# Reading a minibinder interface on a GNAT acetyltransferase

A tyrosine on a beta strand marks this site on an acetyltransferase (GNAT) family protein from Janthinobacterium. Around it lie a helix bearing basic side chains and a loop rich in acidic ones.

Target sequence: MNTALDLRREQASAAELMTHFLACDPAFLASLRARTSLPDYASKLHARALRFEAWSGGRLAGLLAVYHDSTAGVAYISNVSVLTDYCRQGVASQMLTTCLAHARQQGLRAITLEVARDNQPAIALYHRHGFSPLPGADDERLRMQLQFRHP

Starting design, a 91-residue helical minibinder: MKGLSKSEQREYLKELAKKLKNGAYWIDAKLDQAQDFINRLNALLNSGDLSKENIKKMRWLISGIEAIQEEVEDFLGRVEEKIEKAKEYIS

Backbone model:
């Protein structure tokens, strides 16, 4: 039973963000709980982040959170999460496409993120969208950047 | 700003305030990242394990914190410049 994805901006309540994280992949949820209080994290994203939200059947299936610094023309993606039931169905790719189009429209010159080195599916996804690793060594995490080519 | 109407000056200041507010949220997200690096550094220090591998991780964490500090300082410098310019427009 597939319901078409409905892409929205900043529609989820803090409670809906919480429900989303609680239904994410267990490893993702465990990692998130290890570094922050889940209610505090959801409240902060609700109040402060630009959000690209994928909705299906009344559920928040995917969440991309990004912060812009317009003074330097850069952005930082702080969260890309998808419900376990919606993994590998192009949800993250659709949110990322919309996020990058919005960032380009806003005139940003670059956007960055971090990803675990052993998360090969995510690294491949970001690479397909034009992200490249930044120089430097780290055993655990990879920093990736997309530079927008504006003349 | 001397070529701008009062309506245009008001819109300029309104857009500047919006950009600075979003920039403040961006800085807050960067400081959260720095706090994560600091927490990981403290965990390594508290382990007492000063192996070559762990020292390498500590160096990377310190370098990451320094990079964030530089980004914050650069942002604050640009804010100062924009505020001084805005003051000239409303004097």
């Amino acid at each position: 039973m597939n319901t078409a994805l409905d892409l929205r901006r900043e529609q989820a309540s803090a409670a809906e963000l919480m429900t989303h994280f609680l239904a994410c992949d267990p490893a993702f949820l465990a990692s998130l709980r290890a570094r922050t209080s889940l209610p505090d994290y959801a409240s902060k994203l609700h109040a402060r982040a630009l959000r690209f939200e994928a909705w299906s059947g009344g559920r928040l299936a995917g969440l991309l959170a990004v912060y812009h610094d317009s003074t330097a023309g850069v952005a930082y993606i702080s969260n890309v999460s998808v419900l376990t039931d919606y993994c590998r169905q192009g949800v993250a790719s659709q949110m990322l496409t919309t996020c990058l189009a919005h960032a380009r429209q806003q005139g940003l010159r670059a956007i960055t993120l971090e990803v675990a080195r052993d998360n090969q599916p995510a690294i491949a996804l970001y690479h397909r969208h034009g992200f490249s690793p930044l120089p430097g060594a780290d055993d655990e995490r990879l920093r990736m950047q997309l530079q927008f080519r504006h003349p | 700003m001397k070529g701008l109407s009062k309506s245009e000056q008001r819109e300029y200041l309104k857009e500047l305030a919006k950009k600075l507010k979003n920039g403040a949220y961006w800085i807050d997200a960067k400081l959260d990242q720095a706090q994560d690096f600091i927490n990981r550094l403290n965990a390594l220090l508290n382990s007492g394990d000063l192996s070559k591998e762990n020292i390498k991780k500590m160096r990377w964490l310190i370098s990451g914190i320094e990079a964030i500090q530089e980004e914050v300082e650069d942002f604050l410098g640009r804010v100062e410049e924009k505020i001084e310019k805005a003051k000239e427009y409303i004097s």

Every structure and binding outcome here comes from prediction, and none has been measured. Each step alters the parent, the best design so far, and is judged against it.

## The patch at Arg48 and Tyr67

Step 1. Binder Tyr25, on helix 1, rests against target Arg48 and Tyr67. Is binding lost with Y25W?

Prediction: No, it's preserved at about the same level, and the parent stays. Tryptophan meets the same residues, so the patch appears to have room for a larger ring.

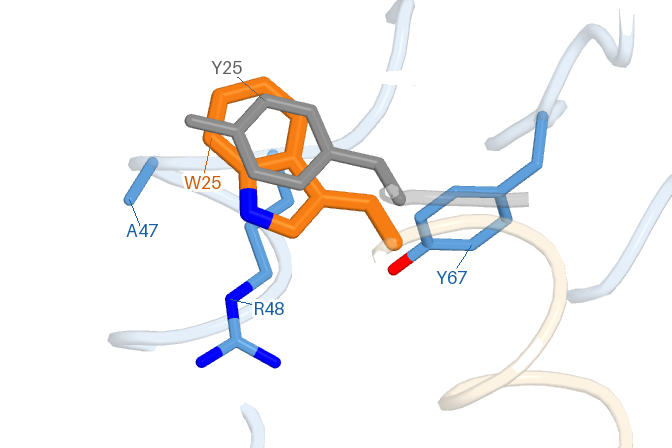
Y25W beside target Arg48 and Tyr67, with the old side chain gray, the new one orange and target residues blue. In every panel, a dashed line is a polar contact in that particular model; the text follows the consensus of the predictions, so the two can differ.

Step 2. Leucine is a non-aromatic alternative to the same binder ring. Is binding to the target preserved, improved, or reduced following Y25L?

Prediction: Reduced, so Tyr25 remains. The variant cannot be placed reliably on the target. A branched side chain may be a poor substitute for a flat ring against arginine and tyrosine.

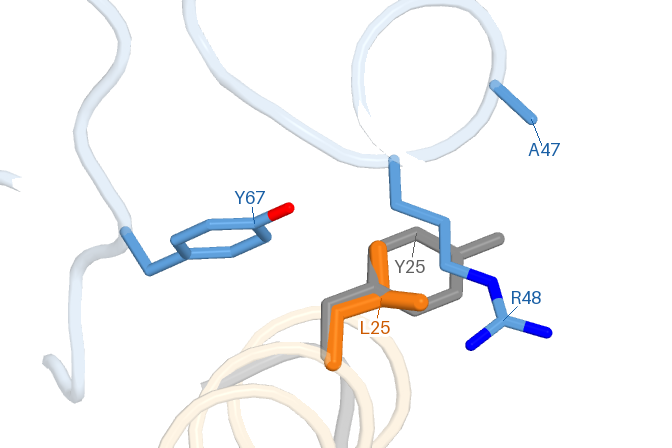
Y25L with target Ala47, Arg48 and Tyr67.

Step 3. Glutamate puts a negative charge where binder Tyr25 meets target Arg48 and Tyr67. Does Y25E sacrifice binding strength?

Prediction: Yes, modelled strength falls, and the parent is kept. Again no dependable pose emerges. A charge complementary to Arg48 seems unable to replace the ring's broad surface.

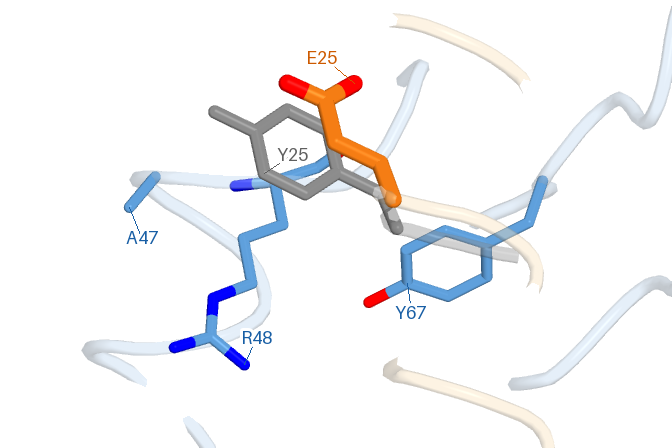
Y25E with target Ala47, Arg48 and Tyr67.

## Around Thr71 and the acidic loop

Step 4. Binder Lys82, on helix 2, has no consistent target contact in this parent. What's K82F likely to do to binding?

Prediction: Likely diminish it, so lysine stays. The variant's placement is uncertain, and the contacts do not explain the decline.

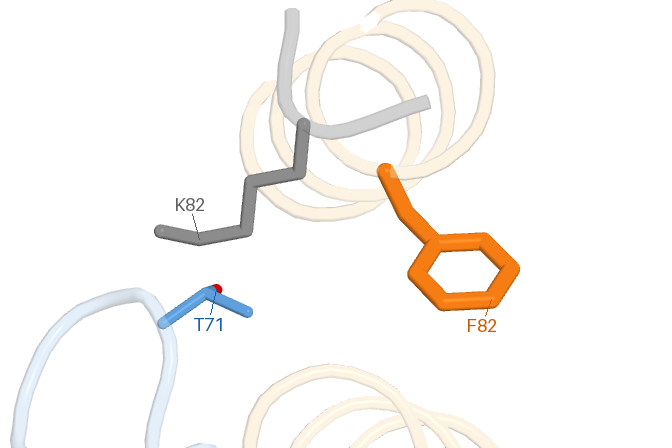
K82F near target Thr71, with the variant laid onto the parent's pose.

Step 5. Binder Gly64, also on helix 2, makes no lasting contact with the target. Is binding lost with G64R?

Prediction: No, it's gained, and G64R enters the parent. Arg64 lies against target Arg143 despite their shared positive charge, and binder Gln33 now touches target Tyr76. The added packing may outweigh the repulsion, and replacing glycine may also steady the helix.

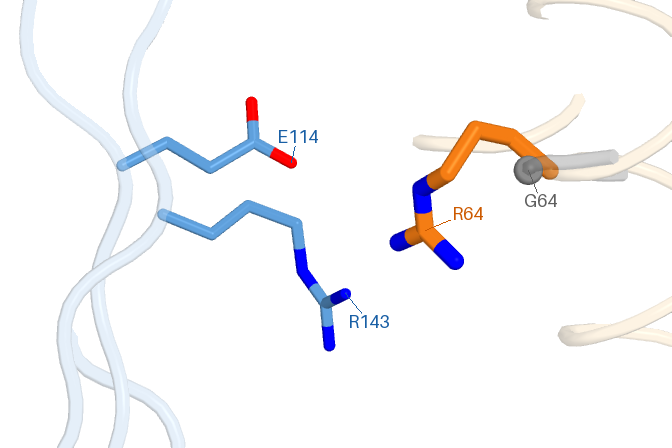
G64R with target Glu114 and Arg143.

Step 6. Binder Lys19 touches target Ser70, while binder Trp60 lies against target Ala137 and Asp138 and hydrogen-bonds to the Ala137 backbone. Is binding preserved, improved, or reduced following K19E and W60N together?

Prediction: Improved, and both substitutions carry forward. Glu19 contacts Ser70 and Thr71 of the target, hydrogen-bonding to the Thr71 backbone. Asn60 only grazes Asp138, but binder Arg64 gains a salt bridge to that aspartate and a hydrogen bond to the target's Gly136 backbone. Removing the bulky ring may give Arg64 access to the loop, though neither substitution can be credited alone.

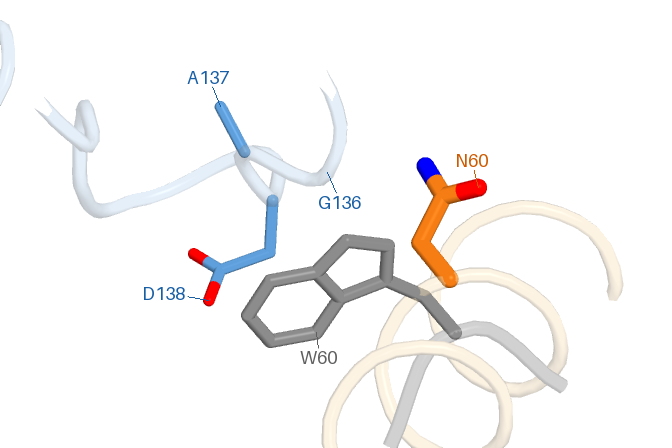
W60N with target Gly136, Ala137 and Asp138.

Step 7. Binder Ala29 sits against target Tyr67 and Tyr76, and binder Arg40 forms salt bridges with target Asp138 and Glu140. Does combining A29M and R40H sacrifice binding strength?

Prediction: Yes, expected strength drops, and neither is kept. Met29 touches the same tyrosines, but His40 has no steady partner. Among other shifts, binder Lys30 leaves target Tyr76 and binder Gln33 loses its hydrogen bond to target Glu114. The missing salt bridges are a plausible cause, although methionine's bulk could contribute.

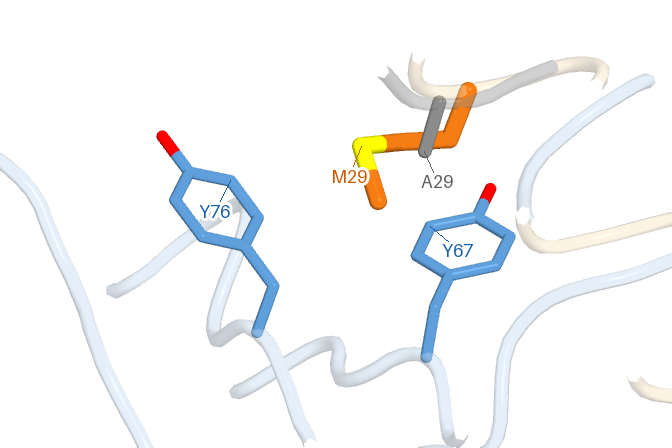
A29M with target Tyr67 and Tyr76.

## The stretch from Tyr67 to Tyr76

Step 8. Binder Trp26 lies across target Tyr67, His68, Asp69 and Val74. What's W26Y likely to do to binding?

Prediction: Likely enhance it greatly, and this variant becomes the parent. Tyr26 keeps those contacts and also reaches target Ala75 and Tyr76, although binder Glu19 loses its bond to the Thr71 backbone. The slimmer ring probably seats better against these strands.

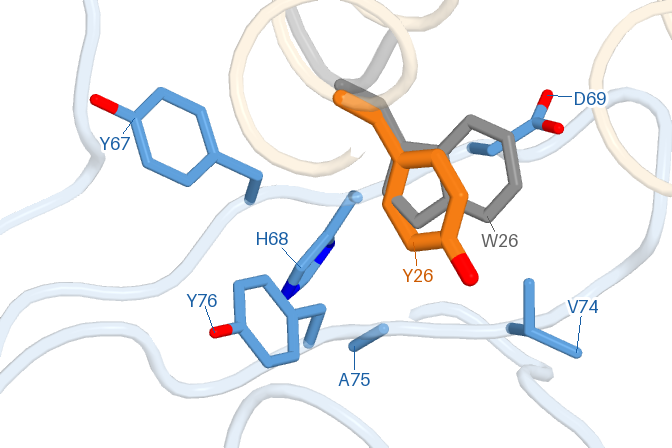
W26Y with target Tyr67, His68, Asp69, Val74, Ala75 and Tyr76.

Step 9. Binder Glu19 now hydrogen-bonds to target Ser70 and touches Thr71, while binder Asp28 pairs with target Lys44 and Arg48. Is binding lost with E19Y plus D28E?

Prediction: Yes, computed binding declines, and the parent stands. Tyr19 keeps the packing without the hydrogen bond, and Glu28 pairs only with Arg48. Either lost polar contact could be responsible.

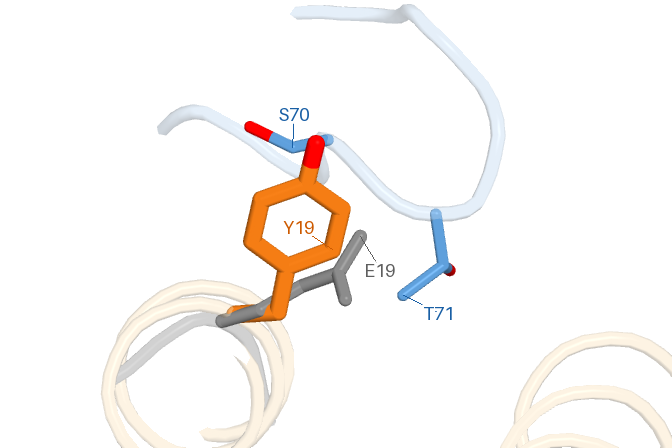
E19Y with target Ser70 and Thr71.

Step 10. Binder Tyr26 spans target Tyr67 to Asp69 and Val74 to Tyr76. Is binding preserved, improved, or reduced following Y26A?

Prediction: Reduced, so tyrosine is retained. Alanine merely brushes Tyr67, His68 and Asp69, and binder Gln33 and Arg40 also lose some contacts. A methyl group seems too small to fill this space.

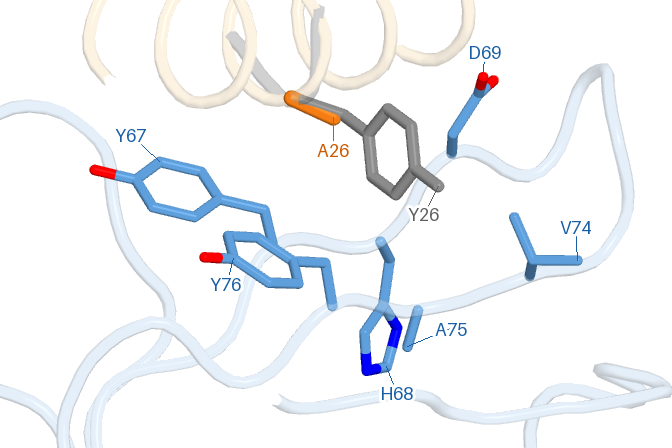
Y26A with target Tyr67, His68, Asp69, Val74, Ala75 and Tyr76.

## Charged residues and their neighbors

Step 11. Binder Arg40 forms salt bridges with target Asp138, Asp139 and Glu140 in the current parent. Does R40H alone sacrifice binding strength?

Prediction: Yes, modelled strength falls sharply, and Arg40 stays. Histidine scarcely reaches Glu140, and the salt bridges disappear. Shorter and mostly uncharged at neutral pH, it probably cannot engage the acidic loop as arginine does. This suggests that R40H also contributes to the decline in step 7.

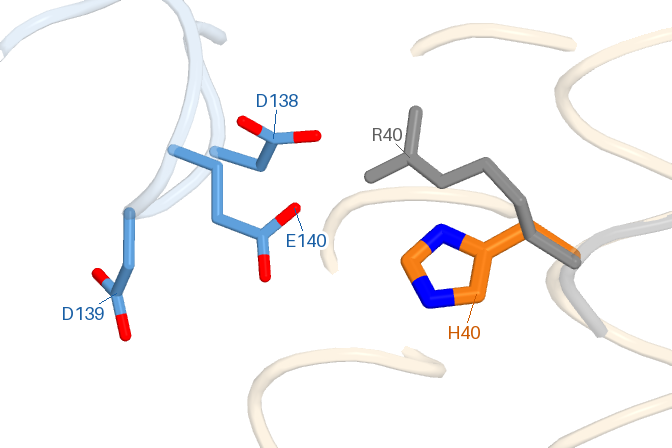
R40H with target Asp138, Asp139 and Glu140.

Step 12. Binder Arg78 forms a salt bridge with target Asp69, hydrogen-bonds to the side chain and backbone of Thr71, and rests on Thr71 and Ala72. What's R78L likely to do to binding?

Prediction: Likely diminish it, leaving the parent unchanged. Leucine keeps the packing but none of the polar bonds, which suggests that those bonds matter here.

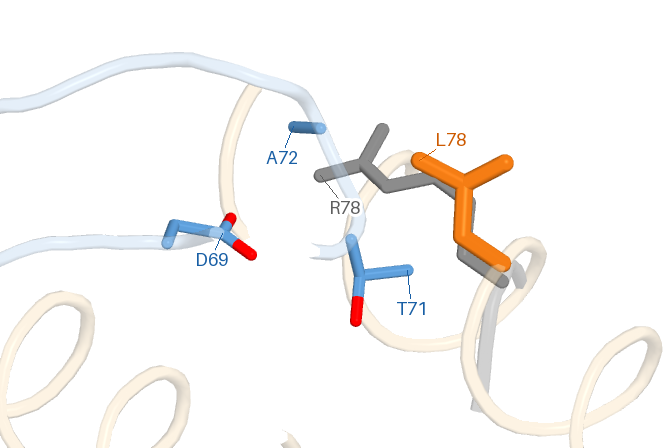
R78L with target Asp69, Thr71 and Ala72.

Step 13. Binder Asn22 makes only glancing contact with target His68. Is binding lost with N22D?

Prediction: No, it's roughly preserved, and the parent keeps asparagine. Aspartate touches His68 just as lightly, so the new charge probably has little to act on.

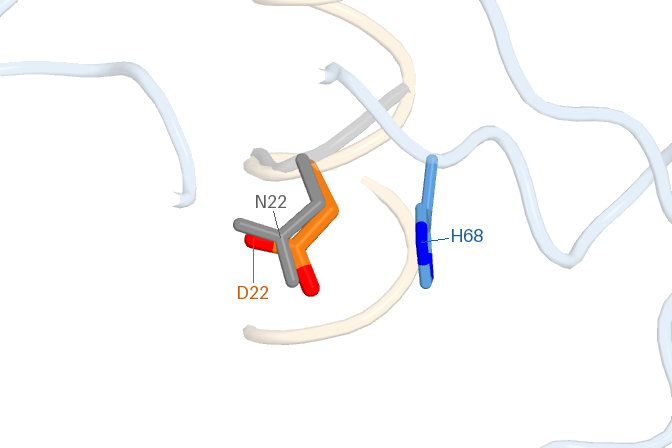
N22D with target His68.

Step 14. Binder Tyr25 still rests against target Arg48 and Tyr67. Is binding preserved, improved, or reduced following Y25F, which removes its hydroxyl?

Prediction: Preserved, with no clear gain, so Tyr25 stays. Phenylalanine makes the same contacts. Taken with the tryptophan, leucine and glutamate variants, this points to the aromatic ring as the useful feature.

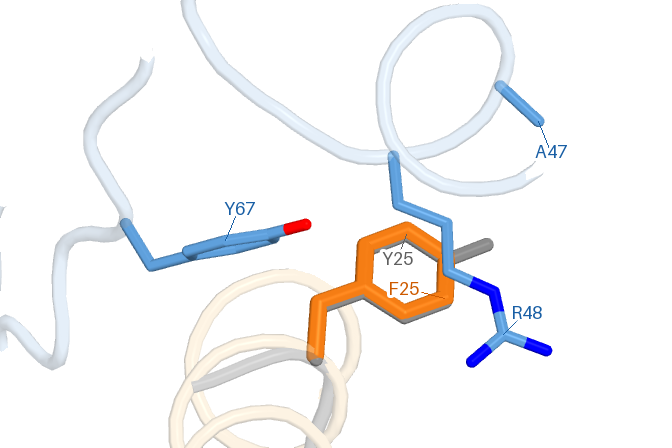
Y25F with target Ala47, Arg48 and Tyr67.

Step 15. Binder Arg64 forms salt bridges with target Glu114 and Asp138, hydrogen-bonds to the Gly136 backbone and lies against Arg143. Binder Phe75 touches target Asp69. Does pairing R64H with F75Q sacrifice binding strength?

Prediction: Yes, a great deal of expected strength is lost, and neither substitution is adopted. His64 hydrogen-bonds to Arg143 and the Gly136 backbone but forms no salt bridges. Gln75 trades packing for a hydrogen bond to Asp69, and binder Glu19 loses contact with target Ser70 and Thr71. The new hydrogen bonds apparently fail to offset these losses, but the effects of the two substitutions cannot be separated.

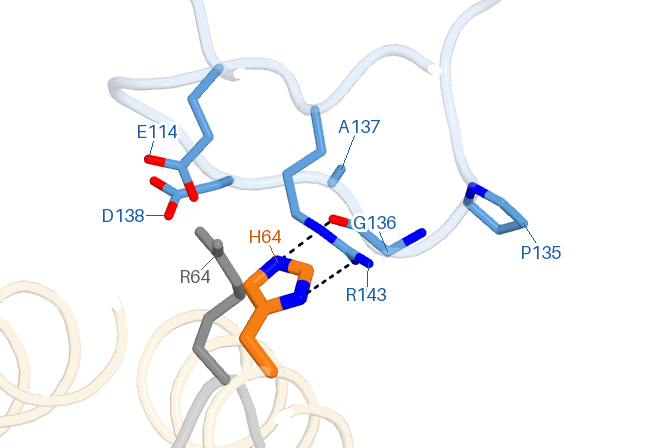
R64H with target Glu114, Gly136, Asp138 and Arg143.

## The whole interface

The best design overall carries K19E, W26Y, W60N and G64R, and is predicted to bind far better than the starting design.

Its sequence: MKGLSKSEQREYLKELAKELKNGAYYIDAKLDQAQDFINRLNALLNSGDLSKENIKKMRNLISRIEAIQEEVEDFLGRVEEKIEKAKEYIS

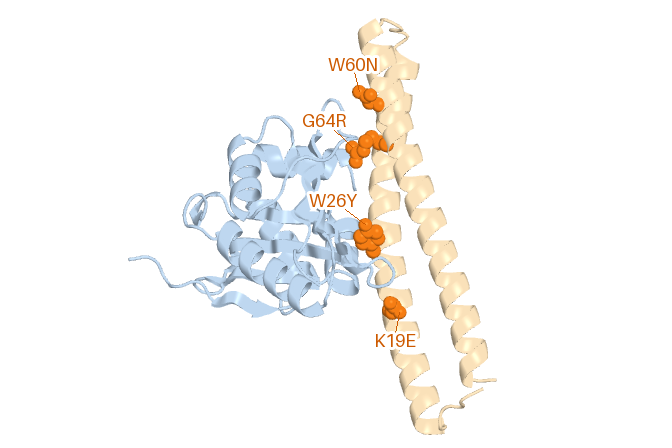
The whole final complex, with the target pale blue, the binder pale orange and side chains that differ from the start as orange spheres.

The predictions favor a pair of aromatic rings on binder helix 1. Position 25 accepts tyrosine, phenylalanine or tryptophan against target Arg48 and Tyr67. Position 26 is more selective, with tyrosine preferred to both tryptophan and alanine on the target's strands.

Around these rings, they favor complementary charge. Binder Arg40 faces the acidic loop, Arg64 reaches target Glu114 and Asp138, and Arg78 pairs with target Asp69. Binder Asp28 and Asp32 meet the target's basic helix. Support for binder Glu19, Asp28, Ala29, Asn60 and Phe75 comes only from paired substitutions, and Asp32 is untested.

The changes to avoid, by these predictions, are removing the ring at binder position 25 or 26, exchanging a salt-bridging arginine for a shorter, largely neutral side chain, and placing phenylalanine at position 82.